Engineer: The target is a cyclic nucleotide-binding domain-containing protein from a Nitrospinota bacterium: MRSIRVKKGDVVFAEGSISDAFYIILDGHFEISKLDSLGNKRLIGTLRPNEFFGEMGLITGESRTATVKALSHGELLIFSHDEFNDLLNKKPKFLRPILRVMAKRLSDSLPQAK

The starting binder is an antibody Fv: VH: EVKLEESGGGLVQPGGSMKLSCAASGFTFKDNYMDWVRQSPEKGLEWVAEISTKEKNYAIHYAESVKGRFTVSRDDSKSSVYLQMNSLRAEDTGIYYCSGDGDKYWGQGTLVTVSA VL: QVVLTQSPGIMSASPGEKVTITCSASSSVGLMYWFQQKPGTSPKLWIYSTSNLASGVPARFRGSGSGTSYSLTISRMEAEDAATYYCQQHTRNSYTFGGGTKLEIK

In silico complex, binder last:
């Protein structure tokens, strides 16, 4: 694992790209977005230090489901696919926080019933 | 229109000191990290120093080759960044650029020559 | 510190040829940046975050790669593309550039 610095406006990865890494935010603010059916940007949410992203495609085997863009200069801890699997196998205490984030993101993506 | 203009370069003896200035306009200077990068024929492009924003408490990073000898600073009210260079060595010779807005903008550079 | 090795150091291409410039990192990096420099001018950001073209960069340019291996590709060489290209990476407390690739028009 290693850390990288990102500049304001950097696209860490784009919707539809290959899922090859998991990221933990050490510093900075990031946005998650998708394109709607008309091709317009729809904001899914923002992320702050100590939050993470990029886990879904590594777990599901699918491409990126959203675009992640830096809103500020920042710093990210990067885990390759193998490093991510190693993290989960050797430090199972990280499983519950990841599951909580995935459940929250799933809940937020569901239509409001009323 | 964005402009970055470096000044203060020239000829200096080894062991001497020099202060470079970079005046910026055309973008929101206070919200952007600023960097110093130098270029020489022998070493190509080398990053020298970075200074962050007020939001990041003006955190500073230096290349190992200049740490302890160079000091970067900024004045947001003047939209300016500075590089104080002490204990200069021959290998510090080069064109010094300031850059900003994610390295989107670069000045024209100022030449620093360290020679006896 | 991450060392970036560009290949080739110098190359020539005729108008219309496909050009590929590579940048190899001594250890894995997450994103790569590319700069174009013409003689007598300062570097210009050309490709950011591995694959995104900076403003005003012609669509014939592409960036790609991951891990330790990155490339800049020009689908069809034009005379104005003759320049030196530098790759750059940002790891914690280290910014490093490649040694450059001088691209000449035949």
């Amino acid at each position: 694992m290693r850390s990288i610095r990102v500049k304001k406006g950097d696209v860490v990865f784009a919707e539809g790209s290959i899922s090859d890494a998991f990221y933990i935010i050490l510093d900075g603010h990031f946005e998650i977005s998708k394109l709607d059916s008309l091709g317009n940007k729809r904001l899914i949410g923002t992320l702050r230090p100590n939050e993470f992203f990029g886990e879904m495609g590594l777990i599901t085997g699918e491409s990126r489901t959203a675009t992640v863009k830096a809103l500020s200069h920042g710093e990210l801890l990067i885990f390759s696919h193998d490093e991510f699997n190693d993290l989960l196998n050797k430090k199972p205490k990280f499983l519950r926080p990841i599951l909580r984030v995935m459940a929250k993101r799933l809940s937020d993506s569901l239509p409001q019933a009323k | 229109e964005v402009k970055l203009e470096e000044s203060g370069g020239g000829l200096v003896q080894p062991g001497g000191s020099m202060k470079l200035s970079c005046a910026a306009s055309g973008f929101t200077f206070k919200d952007n990290y600023m960097d110093w990068v130098r270029q020489s024929p022998e070493k190509g492009l080398e990053w020298v120093a970075e200074i962050s924003t007020k939001e990041k408490n003006y955190a500073i990073h230096y290349a190992e080759s200049v740490k302890g000898r160079f000091t970067v600073s900024r004045d947001d009210s003047k939209s300016s960044v500075y590089l104080q260079m002490n204990s200069l060595r021959a290998e510090d010779t080069g064109i010094y650029y300031c850059s900003g807005d994610g390295d989107k903008y670069w000045g024209q550079g100022t030449l620093v020559t360290v020679s006896a | 510190q991450v060392v970036l090795t560009q290949s080739p150091g110098i190359m020539s291409a005729s108008p219309g040829e496909k050009v590929t410039i590579t940048c190899s990192a001594s250890s894995s990096v997450g994103l790569m940046y590319w700069f174009q420099q013409k003689p007598g001018t300062s570097p210009k950001l050309w490709i950011y975050s591995t694959s995104n073209l900076a403003s005003g960069v012609p669509a014939r340019f592409r960036g790609s790669g991951s891990g330790t291996s990155y490339s800049l590709t020009i689908s069809r060489m034009e005379a104005e593309d003759a320049a030196t290209y530098y790759c750059q990476q940002h790891t914690r407390n280290s910014y490093t550039f490649g040694g450059g690739t001088k691209l000449e028009i035949k």

Where do they meet?

Analyst: The site covers target Arg2 through Val12, running from a strand into a loop, plus neighbors including Asp27, His73 and Ile78. Heavy Glu50, Lys56 and Asp103 form salt bridges with target Arg5, Asp27 and Lys7, respectively, while the light chain lies along the strand and loop. Numbering is sequential along each chain. All structures and binding changes here come from a model's predictions, and none is measured.

Engineer: What's the predicted effect of heavy Gly102Phe on binding?

Analyst: Negative. This CDR-H3 glycine only grazes target Lys7, and the phenylalanine mutant has no reliably predicted binding arrangement. The ring may need more room than the loop offers.

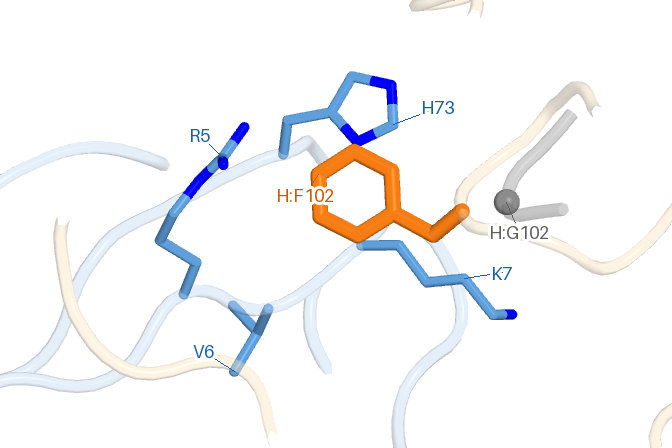
Heavy Gly102Phe with target Arg5, Val6, Lys7 and His73, showing the old residue in gray, the new in orange and the target in blue. In every panel, a dashed line is a polar contact in that particular model; only those that persist from model to model count as bonds in the text.

Engineer: What would you expect from heavy Gly102Val?

Analyst: Expect weaker binding, likely. The glancing contact with target Lys7 gives way to an uncertain complex. Valine branches close to the backbone, so it could crowd the loop or restrict a shape that glycine allows.

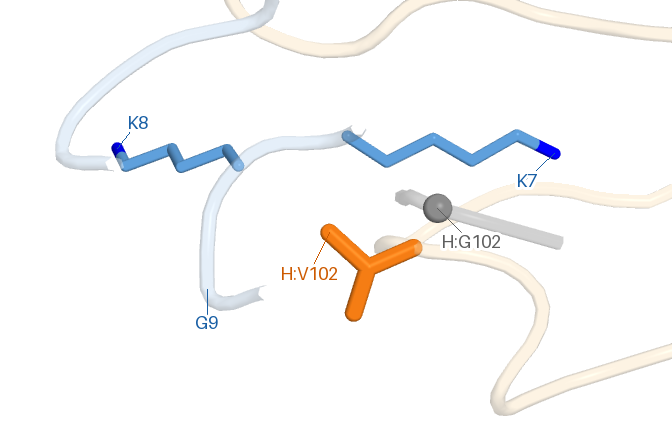
Heavy Gly102Val with target Lys7, Lys8 and Gly9.

Engineer: Evaluate the effect of heavy Asp103Asn on affinity.

Analyst: Predicted affinity decreases. Asparagine is about the size of this CDR-H3 aspartate but lacks the charge for its salt bridge with target Lys7. That is a plausible cause, though the mutant's own contacts are unresolved.

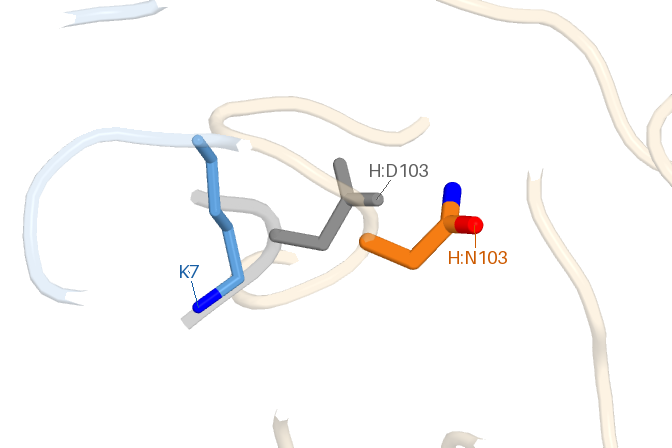
Heavy Asp103Asn with target Lys7.

Engineer: Does heavy Tyr33Ser hurt or help?

Analyst: It hurts predicted binding badly. The CDR-H1 tyrosine rests against target His73, and with serine the model cannot settle on a complex. Such a short side chain probably cannot replace the ring's packing surface.

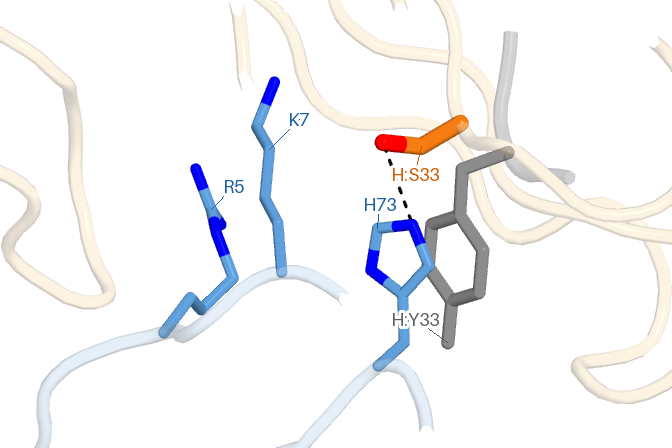
Heavy Tyr33Ser with target Arg5, Lys7 and His73.

Engineer: What's the effect of light Leu31Thr, briefly?

Analyst: Strongly negative, as modelled. This CDR-L1 leucine makes a hydrophobic contact with target Ile4. Threonine is shorter and more polar and may cover that surface poorly, but there is no dependable structure to confirm it.

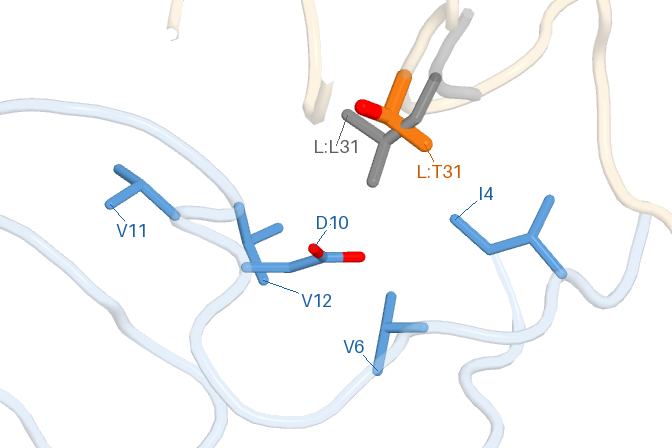
Light Leu31Thr with target Ile4, Val6, Asp10, Val11 and Val12.

Engineer: What would you expect from heavy Tyr33Arg + heavy Asp103Gly + light Arg92Ile?

Analyst: Expect much weaker binding. The heavy replacements remove the ring against target His73 and the charge paired with target Lys7. The light one, in CDR-L3, removes an arginine that touches target Ser3 and forms a salt bridge with target Glu75. The mutant's placement is uncertain, and no single replacement can take the blame.

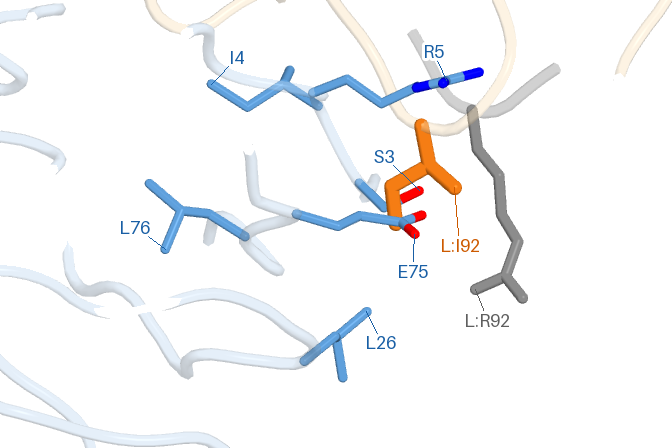
Light Arg92Ile laid onto the earlier design's pose, with target Ser3, Arg5 and Glu75.

Engineer: Evaluate light Arg92Thr for affinity.

Analyst: No discernible effect is predicted. The salt bridge goes, but threonine hydrogen-bonds to target Ser3 and Glu75, lies against target Arg5 and Glu75, and adds a backbone hydrogen bond with that Arg5. Heavy Asp35 also gains a salt bridge to target Lys7. The gains may simply offset the loss, and the starting sequence remains the working design.

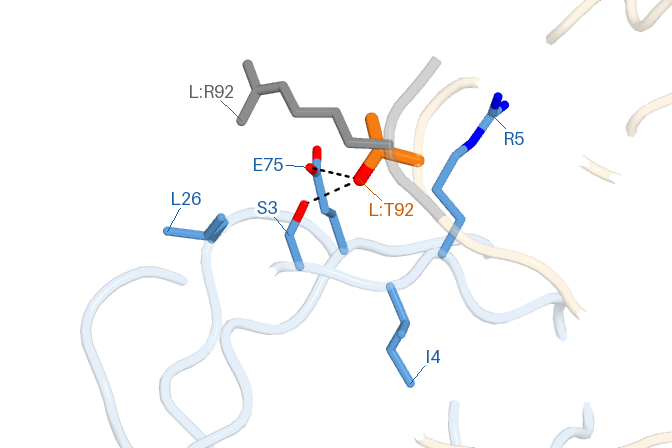
Light Arg92Thr with target Ser3, Arg5 and Glu75.

Engineer: Say whether heavy Gly102Pro + light Tyr48Gly + light Ser49Glu hurts or helps.

Analyst: It hurts greatly in the prediction. Originally, heavy Gly102 brushes target Lys7, and light Tyr48, in the framework, brushes target Gly9 and Asp10. Light Ser49, in CDR-L2, hydrogen-bonds to target Asp10 and the backbone of target Val11. No trustworthy complex emerges for the mutant. Glutamate could repel target Asp10, and proline and glycine could disturb the backbone, but their effects cannot be separated.

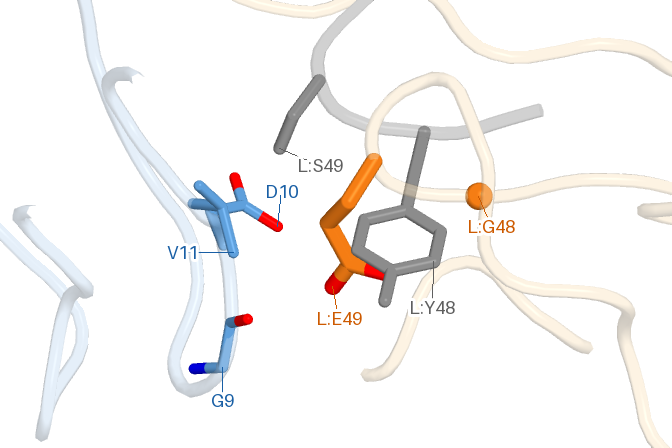
Light Tyr48Gly + light Ser49Glu with target Gly9, Asp10 and Val11.

Engineer: What's the predicted effect of light Thr91Gln?

Analyst: Negative. This CDR-L3 threonine has only marginal contact with target Ser3 and Ile4, and the glutamine mutant cannot be placed with confidence. The contacts don't explain the loss.

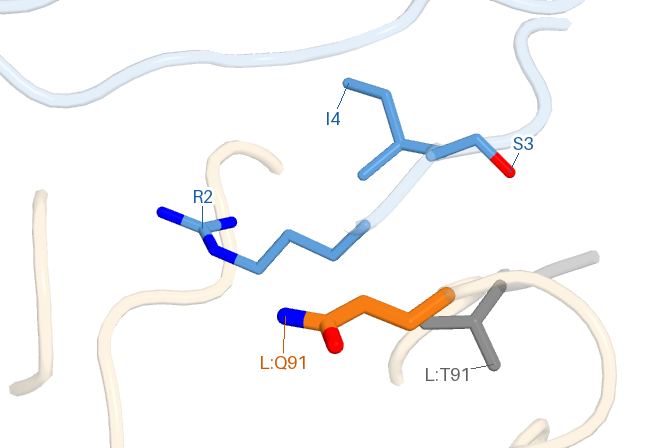
Light Thr91Gln with target Arg2, Ser3 and Ile4.

Engineer: What would you expect if heavy Gly102Arg were tested?

Analyst: Expect weaker binding, probably. Where glycine just reaches target Lys7, arginine would put bulk and positive charge near target Lys7 and Lys8. Crowding or repulsion could follow, although the bound geometry is uncertain.

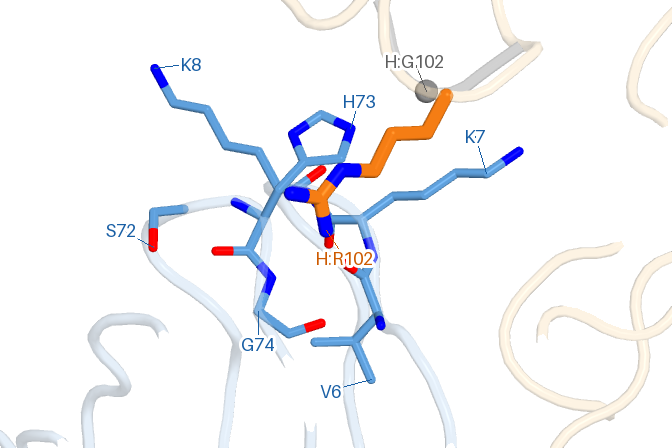
Heavy Gly102Arg laid onto the earlier design's pose, with target Lys7, Lys8 and His73.

Engineer: How does light His90Phe affect affinity?

Analyst: Predicted affinity increases. Like the histidine, this CDR-L3 phenylalanine lies against target Arg5 and Lys7, though the backbone hydrogen bond to that Arg5 drops out, as does the bond to it from heavy His61. Meanwhile, light Gln88 gains a hydrogen bond to target Lys7, and light Leu31 meets target Asp10. A nonpolar ring may better suit the long hydrocarbon stems of arginine and lysine. The working design now carries light Phe90.

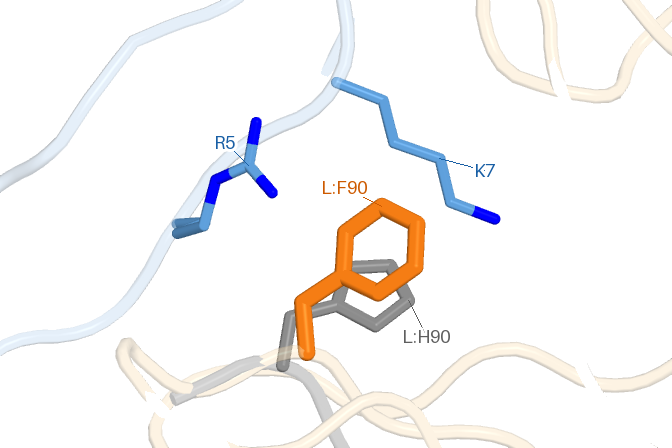
Light His90Phe with target Arg5 and Lys7.

Engineer: Does heavy Gly102Ser hurt or help that design?

Analyst: It helps, by the prediction. Glycine only skims target Lys7, Lys8 and His73, whereas serine sits against that Lys7 and hydrogen-bonds to the Lys8 backbone. Heavy Asp103 gives up its packing against target Lys7. Serine may be small enough to fit where phenylalanine, valine and arginine fare poorly, although those mutants lack light Phe90. Heavy Ser102 joins the working design.

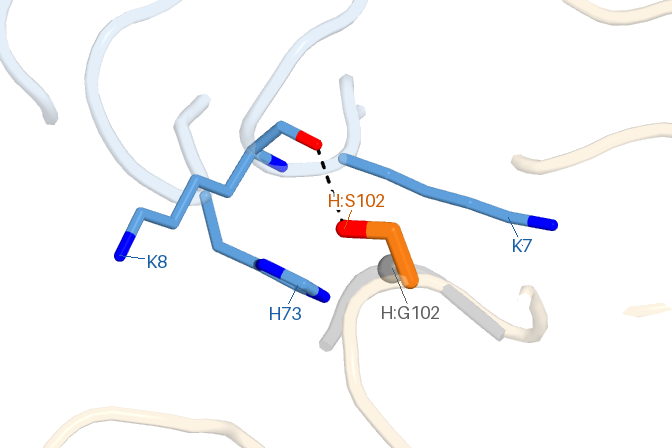
Heavy Gly102Ser with target Lys7, Lys8 and His73.

Engineer: What's the computed effect of light Leu31Met?

Analyst: Neutral. Leucine and methionine both rest against target Asp10. Methionine presumably preserves the nonpolar reach that threonine lacks. The working design keeps leucine.

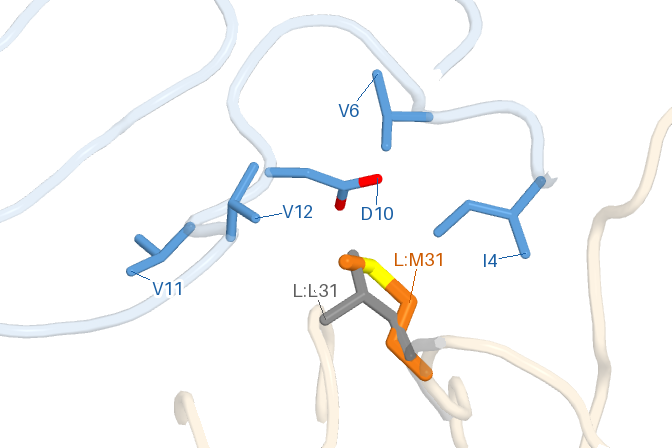
Light Leu31Met with target Ile4, Val6 and Asp10.

Engineer: What would you expect from light Arg92Glu?

Analyst: Expect weaker binding, likely. The salt bridge with target Glu75 disappears, leaving glutamate against target Ser3. Since uncharged threonine is tolerated here, the trouble may be an acid facing another acid, without threonine's compensating hydrogen bonds.

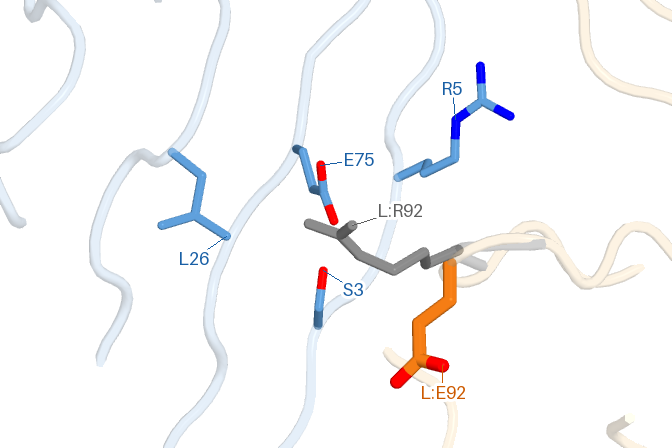
Light Arg92Glu with target Ser3, Arg5, Leu26 and Glu75.

Engineer: Evaluate the effect of light Ser49Tyr on affinity.

Analyst: Modelled affinity falls sharply. Serine nestles against target Val11, hydrogen-bonding to its backbone and to target Asp10. Tyrosine yields no convincing complex. Its hydroxyl sits at the far end of a large ring, probably too far out to make the same bonds.

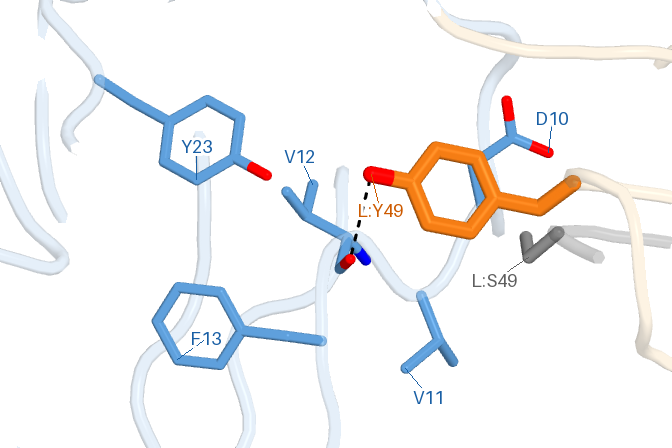
Light Ser49Tyr with target Asp10, Val11, Val12, Phe13 and Tyr23.

Engineer: Say whether light Gly30Ala hurts or helps.

Analyst: Neither, in the prediction. This CDR-L1 glycine lies at the fringe of target Arg2, Ile4 and Ile78. Alanine's methyl group reaches that Ile4, but the added contact apparently matters little, so glycine stays.

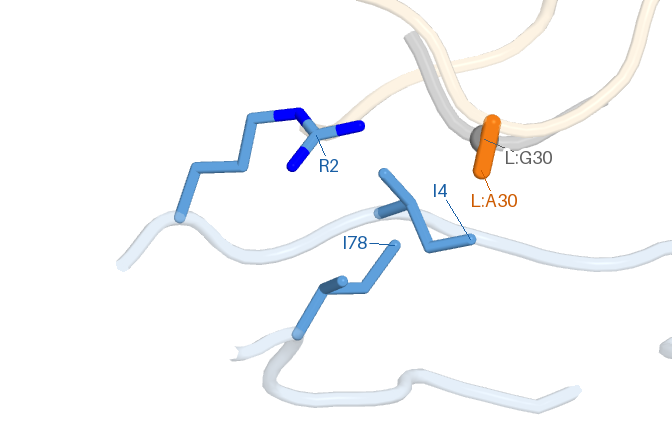
Light Gly30Ala with target Arg2, Ile4 and Ile78.

Engineer: What's the predicted effect of light Leu31Met + light Asn52Gln + light Ser94Pro?

Analyst: Positive. Light Met31 keeps the contact with target Asp10, and light Gln52, in CDR-L2, keeps the one with target Val11. Neither serine nor proline at light 94 touches the target consistently.

The contacts shift elsewhere. Light Tyr95 gains packing and a hydrogen bond with target Arg5. The backbone pairing with that Arg5, which light Phe90 has regained in the working design, passes to light Thr91. Light Ser28 loses its packing against target Arg2, and light Arg92 loses its salt bridge with target Glu75. Proline may reshape CDR-L3, but only the methionine has a separate result, which is neutral, so credit goes to the combination. All three are carried forward.

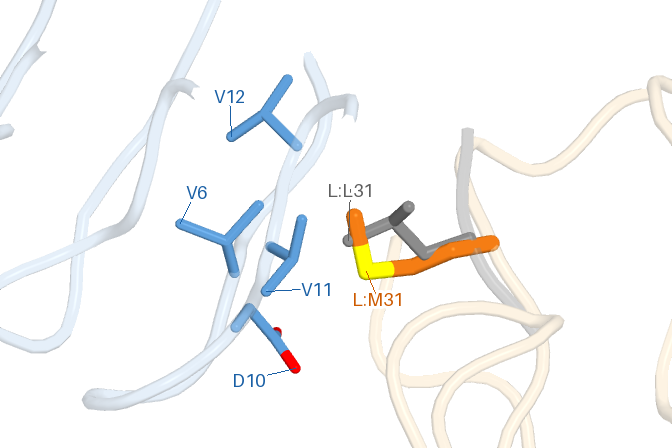
Light Leu31Met with target Val6, Asp10, Val11 and Val12.

Engineer: Which design is best overall?

Analyst: The one carrying heavy Gly102Ser + light Leu31Met + light Asn52Gln + light His90Phe + light Ser94Pro. Its predicted binding is far better than the starting design's, and its interface is modelled with confidence. Its sequence is: VH: EVKLEESGGGLVQPGGSMKLSCAASGFTFKDNYMDWVRQSPEKGLEWVAEISTKEKNYAIHYAESVKGRFTVSRDDSKSSVYLQMNSLRAEDTGIYYCSGDSDKYWGQGTLVTVSA VL: QVVLTQSPGIMSASPGEKVTITCSASSSVGMMYWFQQKPGTSPKLWIYSTSQLASGVPARFRGSGSGTSYSLTISRMEAEDAATYYCQQFTRNPYTFGGGTKLEIK

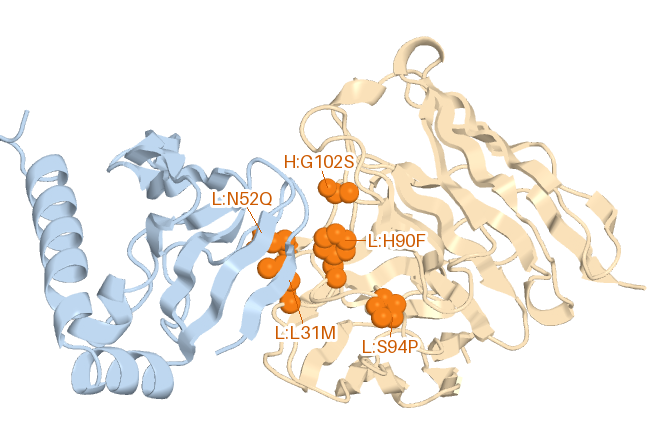
The whole final complex, with the target in pale blue, the binder in pale orange and side chains that differ from the start as orange spheres.

Engineer: What does this target want from a binder?

Analyst: The predictions favor surrounding target Arg5 and Lys7 with acids, aromatic rings and hydrogen bonds. Heavy Glu50 and Asp103 supply the charges, light Phe90 and Tyr95 the rings, and light Gln88 and the light Thr91 backbone further bonds. A small polar serine at heavy 102 reaches the backbone of target Lys8.

Around that core, they favor an aromatic residue at heavy 33 against target His73, and they retain heavy Lys56 opposite target Asp27. Target Asp10 and Val11 suit the hydroxyls of light Tyr33 and Ser49, flanked by leucine or methionine at light 31 and an amide at light 52. The salt bridge to target Glu75 appears dispensable.

They disfavor bulky or branched residues at heavy 102, losing the charge at heavy 103, glutamine at light 91 and glutamate at light 92. Among single replacements, the largest predicted losses come from putting a small polar residue at heavy 33 or light 31, or a large ring at light 49.